The target is a helix-turn-helix (HTH) domain protein: MSSDDQSDDDSDPLEDLYVDASNIDQQRIRDVLTDLIAIDRETGNPRFYQEFDELDTKRKFTAVLLYRRALAALDDLEDDGALGKGSGYFADLLDVDNSTIRHNVGDLDFVTNDDEQGGYHIPAHSIKRAVDYLQEDSS

The starting binder is a nanobody of 114 residues: QVQLQESGGGLVQAGGSLRLSCAASGSVSSKSPMGWYRQAPGKQREFVAISYSWFTEYAGSVKGRFTISRDNAKNTVYLQMNSLEPEDTAVYYCNVRRRAKNYWGQGTQVTVSA

A model of the two together, with the target as the first chain:
């Protein structure tokens, strides 16, 4: 029985517990990046807000990794679709040395460095942890 | 490769409505942002509306008057333009963003007479 219409039949009292996990994660990413990173509609390049510039390196790195998750959700990663990038990409983007990326940010527990994914990335199951990290009080 | 075909442009009096369509073919997915830009004579192309997989965005000048919608089964995006004003006169271009590349249609003329 196909039900494609807009009629919202909520006869099951437990139906509100069901969620589309990918949509929840996309909304989390959008909410946390709203004041940090804009995506240029025509280039896909990030535009950093003042609040991003005030973050420490680990939080800047985390925000950029989530920006790459946003590109993946938009089907806007490069031709091979690789989510991850090597330390050079982040070093150039954040204007720091490669060693800064490798030594200071590779130990975040929501970051994986995986050659098959192209380098550093946040796995799908770690998105909430990364968002929570950006929202934590840094005191 | 993505190919885009716009339709639905034309001449309409102020206060009227038009519905633009843009059919995409080739390597496009339901995740790819699809939207509309416009260019009036002598002006730069400007953003109008875009449909992402989970939300939409509008230029301030059209919010409340224009509605973008998407039919993923047909790989088609629509722009319902209501309460048209002479300032809406432009060539309207469909855009798809995919894999770090932009794809554009050839455009469809919308003319709003006073």
């Amino acid at each position: 029985m196909s039900s494609d219409d807009q009629s919202d039949d909520d006869s099951d009292p437990l139906e509100d517990l069901y969620v589309d996990a990918s949509n929840i994660d996309q909304q989390r990413i959008r909410d946390v990046l709203t004041d940090l990173i804009a995506i240029d509609r025509e280039t896909g390049n990030p535009r950093f807000y003042q609040e991003f510039d005030e973050l420490d390196t680990k939080r800047k790195f985390t925000a950029v990794l989530l920006y790459r998750r946003a590109l993946a959700a938009l089907d806007d990663l490069e031709d091979d679709g690789a989510l991850g990038k090597g330390s050079g990409y982040f070093a150039d983007l954040l204007d720091v040395d490669n060693s800064t990326i490798r030594h200071n940010v590779g130990d975040l527990d929501f970051v994986t460095n995986d050659d098959e994914q192209g380098g550093y990335h946040i796995p799908a199951h770690s998105i909430k942890r990364a968002v929570d990290y950006l929202q934590e009080d840094s005191s | 490769q993505v190919q885009l075909q716009e339709s639905g442009g034309g001449l309409v009096q102020a206060g009227g409505s038009l519905r633009l369509s843009c059919a995409a073919s080739g390597s496009v997915s339901s995740k790819s942002p699809m939207g509309w830009y416009r260019q009036a004579p002598g002006k730069q192309r400007e953003f109008v509306a875009i449909s992402y997989s989970w939300f939409t965005e509008y230029a301030g000048s059209v919010k409340g008057r224009f509605t973008i919608s998407r039919d993923n089964a047909k790989n088609t995006v629509y722009l319902q333009m209501n309460s048209l004003e002479p300032e809406d006169t432009a060539v309207y271009y469909c855009n798809v963003r995919r894999r770090a590349k932009n794809y554009w249609g050839q455009g469809t003329q919308v003319t709003v007479s006073a």

The site combines helical surface, including target Gln26, Arg30 and Leu74, with two target loops, Arg41 to Thr43 and the strongly acidic Asp75 to Asp79. The nanobody's CDR1 loop meets target Leu74 and Asp75, CDR2 rests mainly on the helices, and the arginine-rich CDR3 reaches both target loops. Residues are numbered sequentially along each chain, not by an antibody scheme.

All structures and binding outcomes here are computed, not measured. Each variant is built on the best design so far, called the baseline, and compared with it.

Is a variant with Phe55→Val and Asn102→Leu a weaker or stronger partner for the target? In CDR2, Phe55 lies against target Arg30, while Asn102 in CDR3 hydrogen-bonds to the backbone of target Glu42.

Stronger, the prediction says, and both mutations enter the baseline. Val55 still meets Arg30 and Leu102 rests against Glu42, although binder Trp54 loses touch with target Ala73 and Leu74. Nonpolar packing at position 102 may be worth more than the hydrogen bond, but either mutation could be responsible.

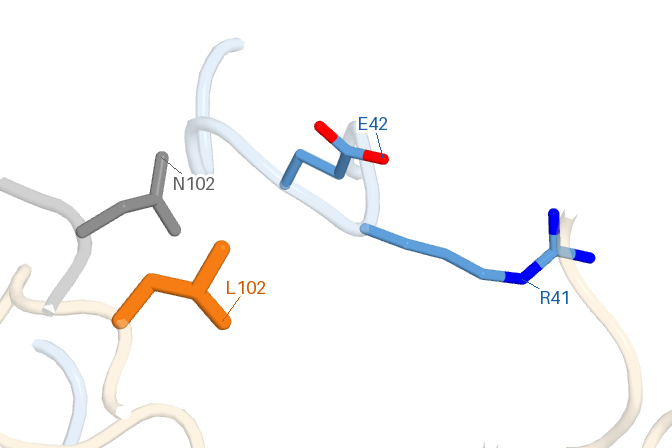
Asn102→Leu beside target Arg41 and Glu42, with the old side chain gray, the new one orange and target residues blue. Only one of the repeated predictions is pictured each time, with dashes for its possible hydrogen bonds; the discussion ignores those that don't recur across predictions.

Are Arg99→Ser and Ala100→Thr an improvement over the baseline? These CDR3 residues pair their backbones with those of target Asp75 and Asp76. Arg99 also bonds to the backbone of target Asp79, and Ala100 touches target Glu78.

No, they are predicted to be a long step backward, and the nanobody cannot be placed reliably. Threonine branches close to the main chain and might disturb the backbone pairing, though losing the arginine could also contribute.

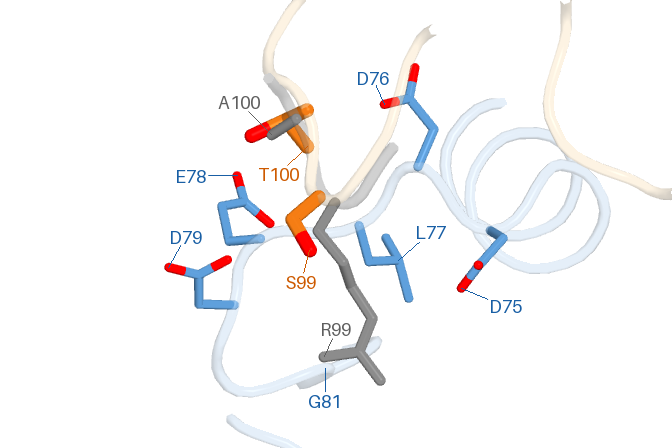
Arg99→Ser and Ala100→Thr, overlaid on the baseline pose, along target Asp75 to Asp79.

Does combining Lys31→Asn with Arg97→Gln enhance binding? Lys31 in CDR1 leans on target Leu74. Arg97 in CDR3 forms a salt bridge with target Asp76 and hydrogen-bonds to the target backbone at Glu42 and Thr43.

No, it sharply reduces predicted binding, and no convincing complex emerges. Shorter and uncharged, glutamine probably cannot link the two target loops as arginine does, although its effect is not separated from that of Asn31.

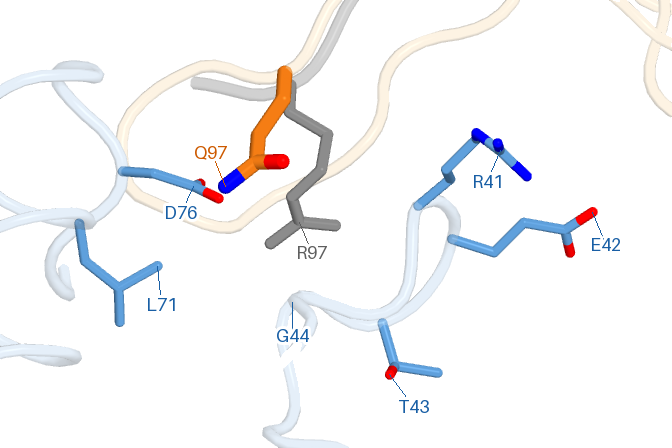
Arg97→Gln, overlaid on the baseline pose, near target Glu42, Thr43 and Asp76.

What verdict would you give Arg98→Glu? This CDR3 arginine forms a salt bridge with target Asp75.

Very unfavorable: computed binding drops steeply, and the nanobody's position becomes uncertain. The likely reason is that a negative side chain now faces an acidic loop, turning attraction into repulsion.

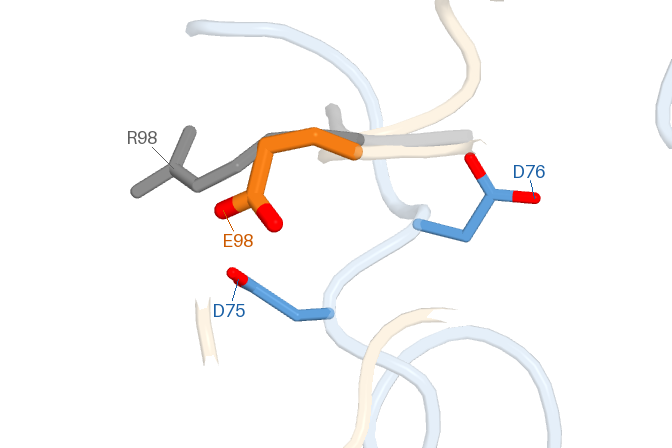
Arg98→Glu, overlaid on the baseline pose, beside target Asp75 and Asp76.

Do Ala100→Gly and Leu102→His make a weaker or stronger partner? In CDR3, Ala100 holds target Asp76 through its backbone and touches target Glu78, while Leu102 sits against target Glu42.

Much weaker, by prediction, with no dependable arrangement to inspect. Glycine may loosen a stretch of backbone that needs to stay ordered, and histidine may pack less well than leucine.

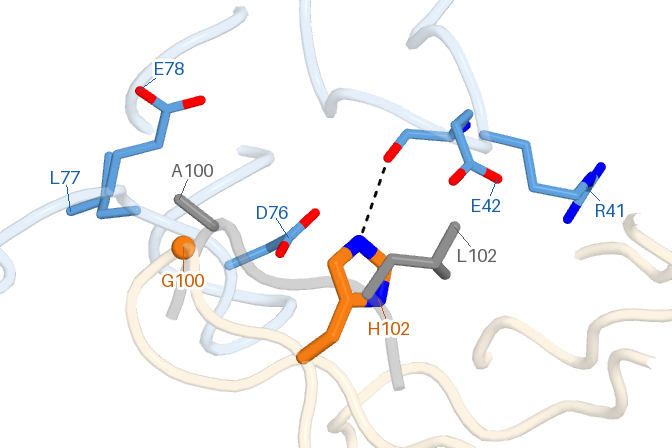
Ala100→Gly and Leu102→His with target Glu42, Asp76 and Glu78.

Is the variant with Ser29→Tyr and Arg97→Val an improvement? Ser29 in CDR1 only grazes target Asp75, whereas binder Arg97 links target Asp76 to the backbone of the other target loop.

No, the modelled result is a major setback, and the binder finds no clear seat. Valine can supply neither the salt bridge nor arginine's side-chain hydrogen bonds, which plausibly explains the loss, but the bulky tyrosine may share the blame.

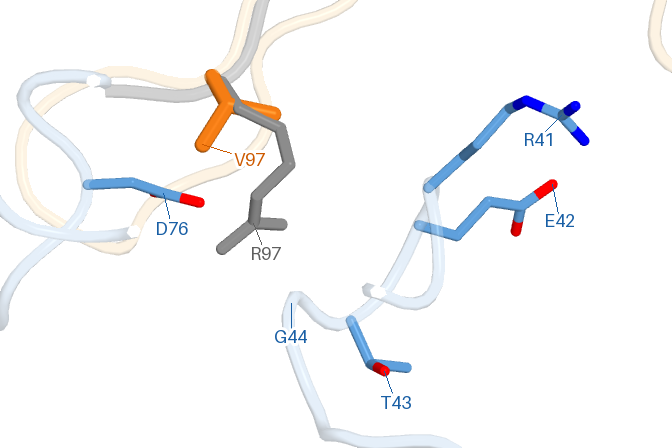
Arg97→Val, overlaid on the baseline pose, near target Glu42, Thr43 and Asp76.

Does pairing Ser30→Ile with Arg99→Asp enhance binding? Ser30 in CDR1 has no lasting contact with the target, and binder Arg99 bonds to the target backbone at Asp75 and Asp79.

No, it reduces predicted binding, so the baseline stands. Asp99 keeps the backbone bond to Asp75 but loses the one to Asp79, and Ile30 finds no regular partner. Binder Ser29, Lys31 and Arg98 gain contacts with target Asp75, yet these may not offset a new negative charge beside so many acidic residues.

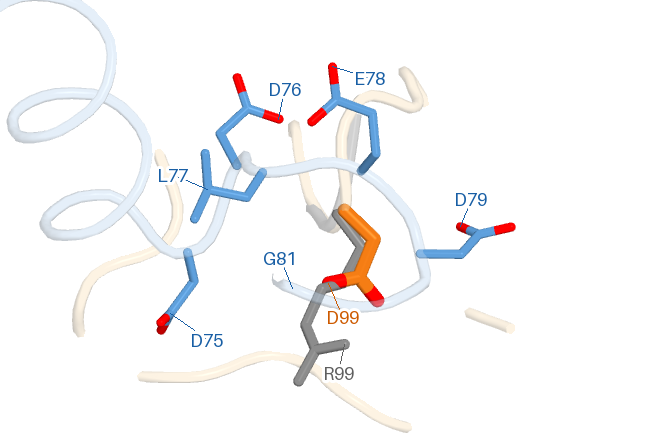
Arg99→Asp alongside target Asp75 to Asp79.

How would you judge Ala100→Tyr? The small CDR3 alanine touches target Glu78, and its backbone bonds to target Asp76.

Favorably: predicted binding goes up, and Tyr100 joins the baseline. It retains those contacts, lies against target Gly44 and Leu71, and hydrogen-bonds to target Asn45. As the only mutation, it earns the credit, probably because its ring and hydroxyl reach surface that a methyl group cannot.

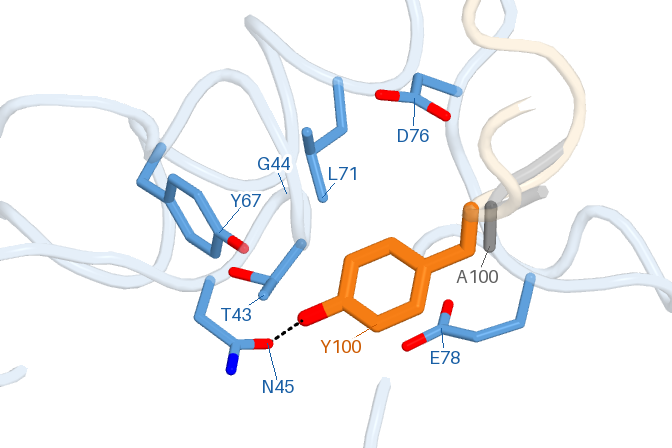
Ala100→Tyr among target Gly44, Asn45, Leu71, Asp76 and Glu78.

Is the nanobody a weaker or stronger partner with Pro33→Tyr and Ile50→Gln? Pro33 in CDR1 contacts target Leu74, and Ile50 in CDR2 contacts target Arg41.

Far weaker, the computation suggests, and it yields no trustworthy complex. A tyrosine may crowd Leu74 or alter a loop shape set by proline, although the glutamine's share is unknown.

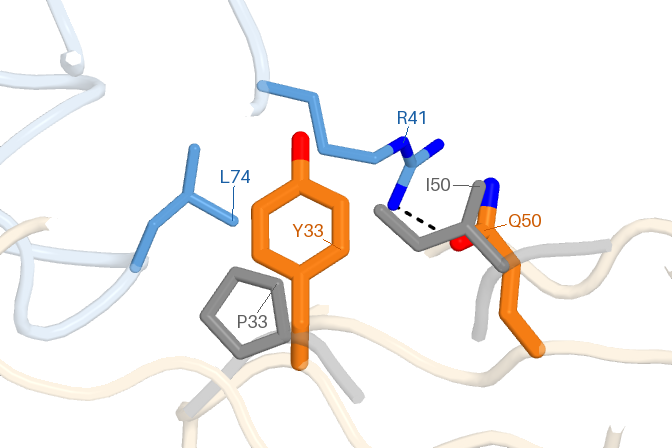
Pro33→Tyr and Ile50→Gln with target Arg41 and Leu74.

Do Ser29→Tyr and Leu102→Val improve on the baseline? Binder Ser29 now hydrogen-bonds to target Asp75, and binder Leu102 still rests on target Glu42.

No, expected binding falls a long way, and the docking is unresolved. Tyrosine may be too large for position 29, or valine too short to reach Glu42. This pair cannot distinguish the two explanations.

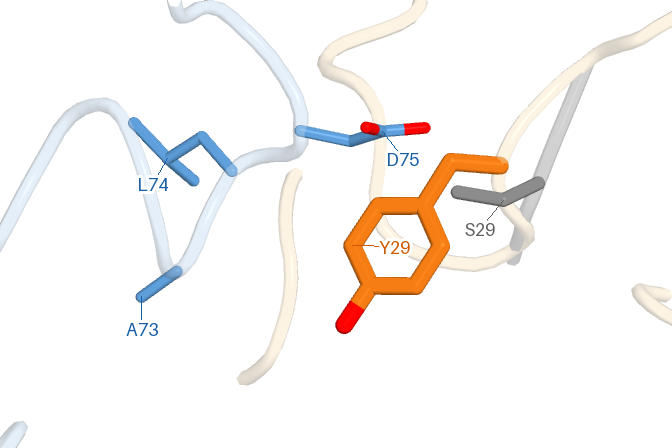
Ser29→Tyr, overlaid on the baseline pose, near target Ala73, Leu74 and Asp75.

Does a variant carrying Ser32→Asn and Arg99→Asn enhance binding? Ser32 in CDR1 just brushes target Leu74 and Asp75, while binder Arg99 bonds to the target backbone at Asp75 and Asp79.

Yes, it enhances modelled binding, and both mutations are kept. Asn32 settles against Asp75 and hydrogen-bonds to both its side chain and its backbone. Asn99 preserves the backbone pairing with Asp75 while giving up Asp79, and binder Tyr100 gains a hydrogen bond to target Tyr67. The longer reach at position 32 is a plausible cause, though it is not tested alone.

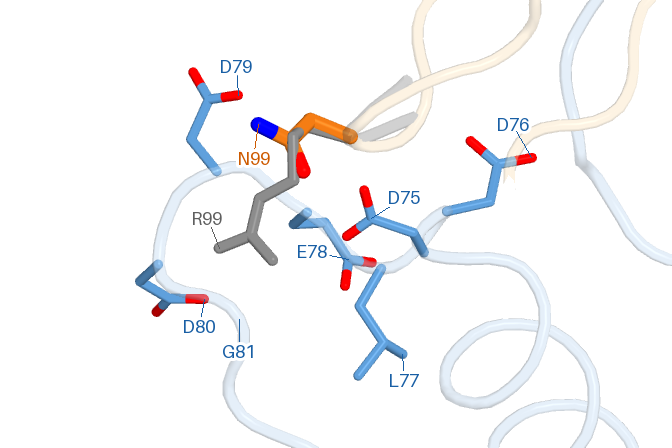
Arg99→Asn alongside target Asp75 to Gly81.

What is your verdict on Lys31→Asn with Tyr100→Ala? Binder Lys31 lies across target Leu74 and Asp75. Binder Tyr100 fits against target Gly44, Leu71 and Glu78, bonds to target Asn45 and Tyr67, and pairs its backbone with target Asp76 and Leu77.

Unfavorable: predicted binding goes down. Asn31 touches only Leu74, Ala100 keeps just a backbone bond to Asp76 and contact with Glu78, and binder Asn32 and Arg97 also lose some contact. Removing the ring probably explains much of this, since the reverse mutation helps on its own.

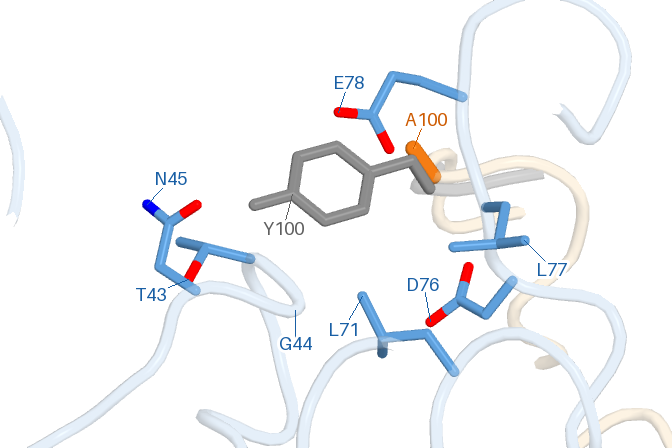
Tyr100→Ala among target Gly44, Asn45, Leu71, Asp76 and Glu78.

Do the CDR2 mutations Ile50→Gln and Ser53→Asn give a weaker or stronger partner? In this baseline, Ile50 makes only glancing contact with target Arg41, as does Ser53 with target Gln26 and Leu74.

Apparently neither: predicted binding is about level, and the baseline stays. Gln50 lies along Arg41 and hydrogen-bonds to it, while Asn53 bonds to Gln26. The added contacts do not explain the flat result, though they may merely replace bonds to water.

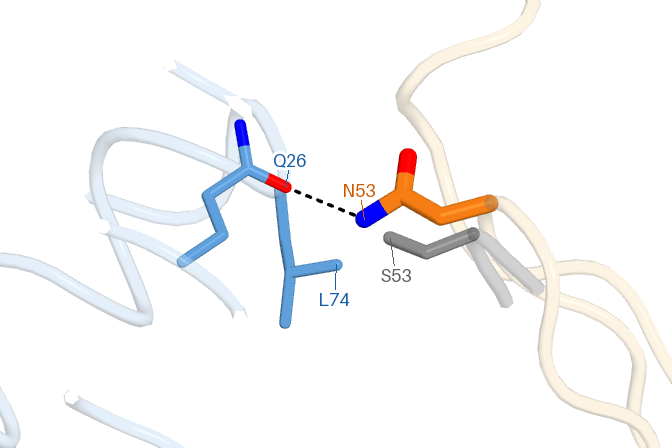
Ser53→Asn near target Gln26 and Leu74.

Is Arg97→Glu together with Arg98→Asn an improvement? These CDR3 arginines form salt bridges with target Asp76 and Asp75 respectively, and Arg97 also bonds to the target backbone at Arg41 and Glu42.

No, it is a large step backward in the prediction. The nanobody sits differently, with Glu97 touching target Gly86 and bonding to target Ser87 and the Gly88 backbone, while Asn98 has no consistent partner. Losing both positive charges and adding a negative one probably releases the acidic loop.

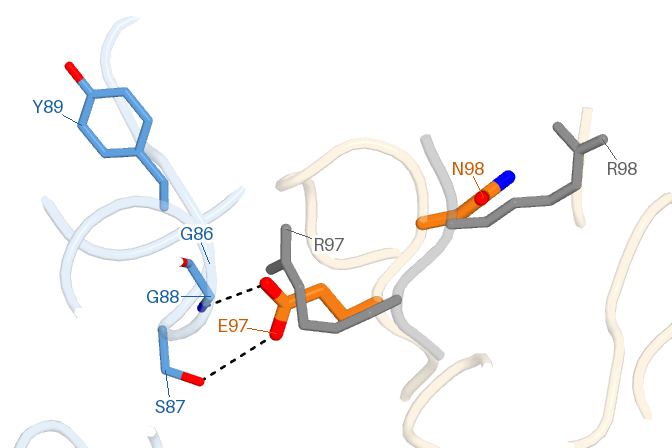
Arg97→Glu and Arg98→Asn, with the baseline binder overlaid on the variant's pose, near target Gly86 to Tyr89.

Does Arg98→Ile enhance binding? The residue replaced is again the CDR3 salt-bridge partner of target Asp75.

No, it greatly reduces computed binding and leaves the binder's placement in doubt. Isoleucine brings no repelling charge, so losing the salt bridge may be damaging enough, although its branched shape could also fit poorly.

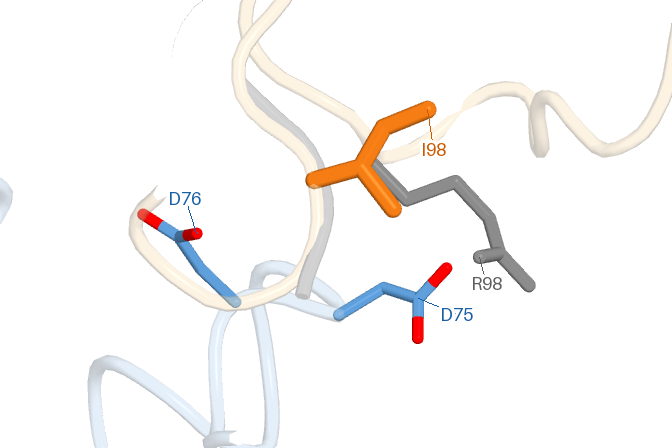
Arg98→Ile, overlaid on the baseline pose, beside target Asp75 and Asp76.

The best design overall carries Ser32→Asn, Phe55→Val, Arg99→Asn, Ala100→Tyr and Asn102→Leu. It is predicted to bind far better than the starting nanobody, through a confidently modelled interface.

Its sequence is: QVQLQESGGGLVQAGGSLRLSCAASGSVSSKNPMGWYRQAPGKQREFVAISYSWVTEYAGSVKGRFTISRDNAKNTVYLQMNSLEPEDTAVYYCNVRRNYKLYWGQGTQVTVSA

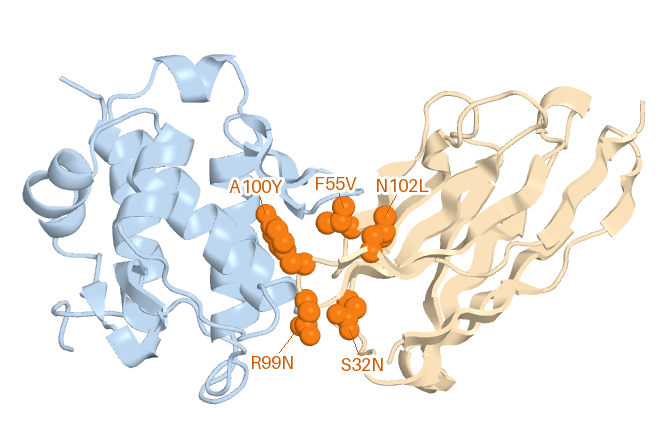
The whole final complex, with the target pale blue, the binder pale orange and side chains that differ from the start as orange spheres.

Against this target, the predictions favor a CDR3 that matches the acidic loop in both charge and backbone pairing. They favor binder arginines at 97 and 98, facing target Asp76 and Asp75, with the cleaner evidence at 98, which is mutated alone. Binder position 99 can be a neutral asparagine that keeps its backbone bond. Position 100 does best with tyrosine, whose ring and hydroxyl reach target Gly44, Asn45, Tyr67 and Leu71.

Around that core, the preferred design has Asn32 bonding to target Asp75, a compact Pro33 on target Leu74, and nonpolar Val55 and Leu102 on target Arg30 and Glu42, though all these are tested only in pairs. Binder Glu57 and Lys101, never mutated, add salt bridges to target Arg41 and Asp79.

The predictions discourage replacing either key arginine or putting acidic side chains at binder positions 97 to 99. Less certainly, they count against tyrosine at 29 or 33, asparagine at 31, glycine or threonine at 100, and histidine or valine at 102. Extra hydrogen bonds from CDR2 positions 50 and 53 bring no predicted gain.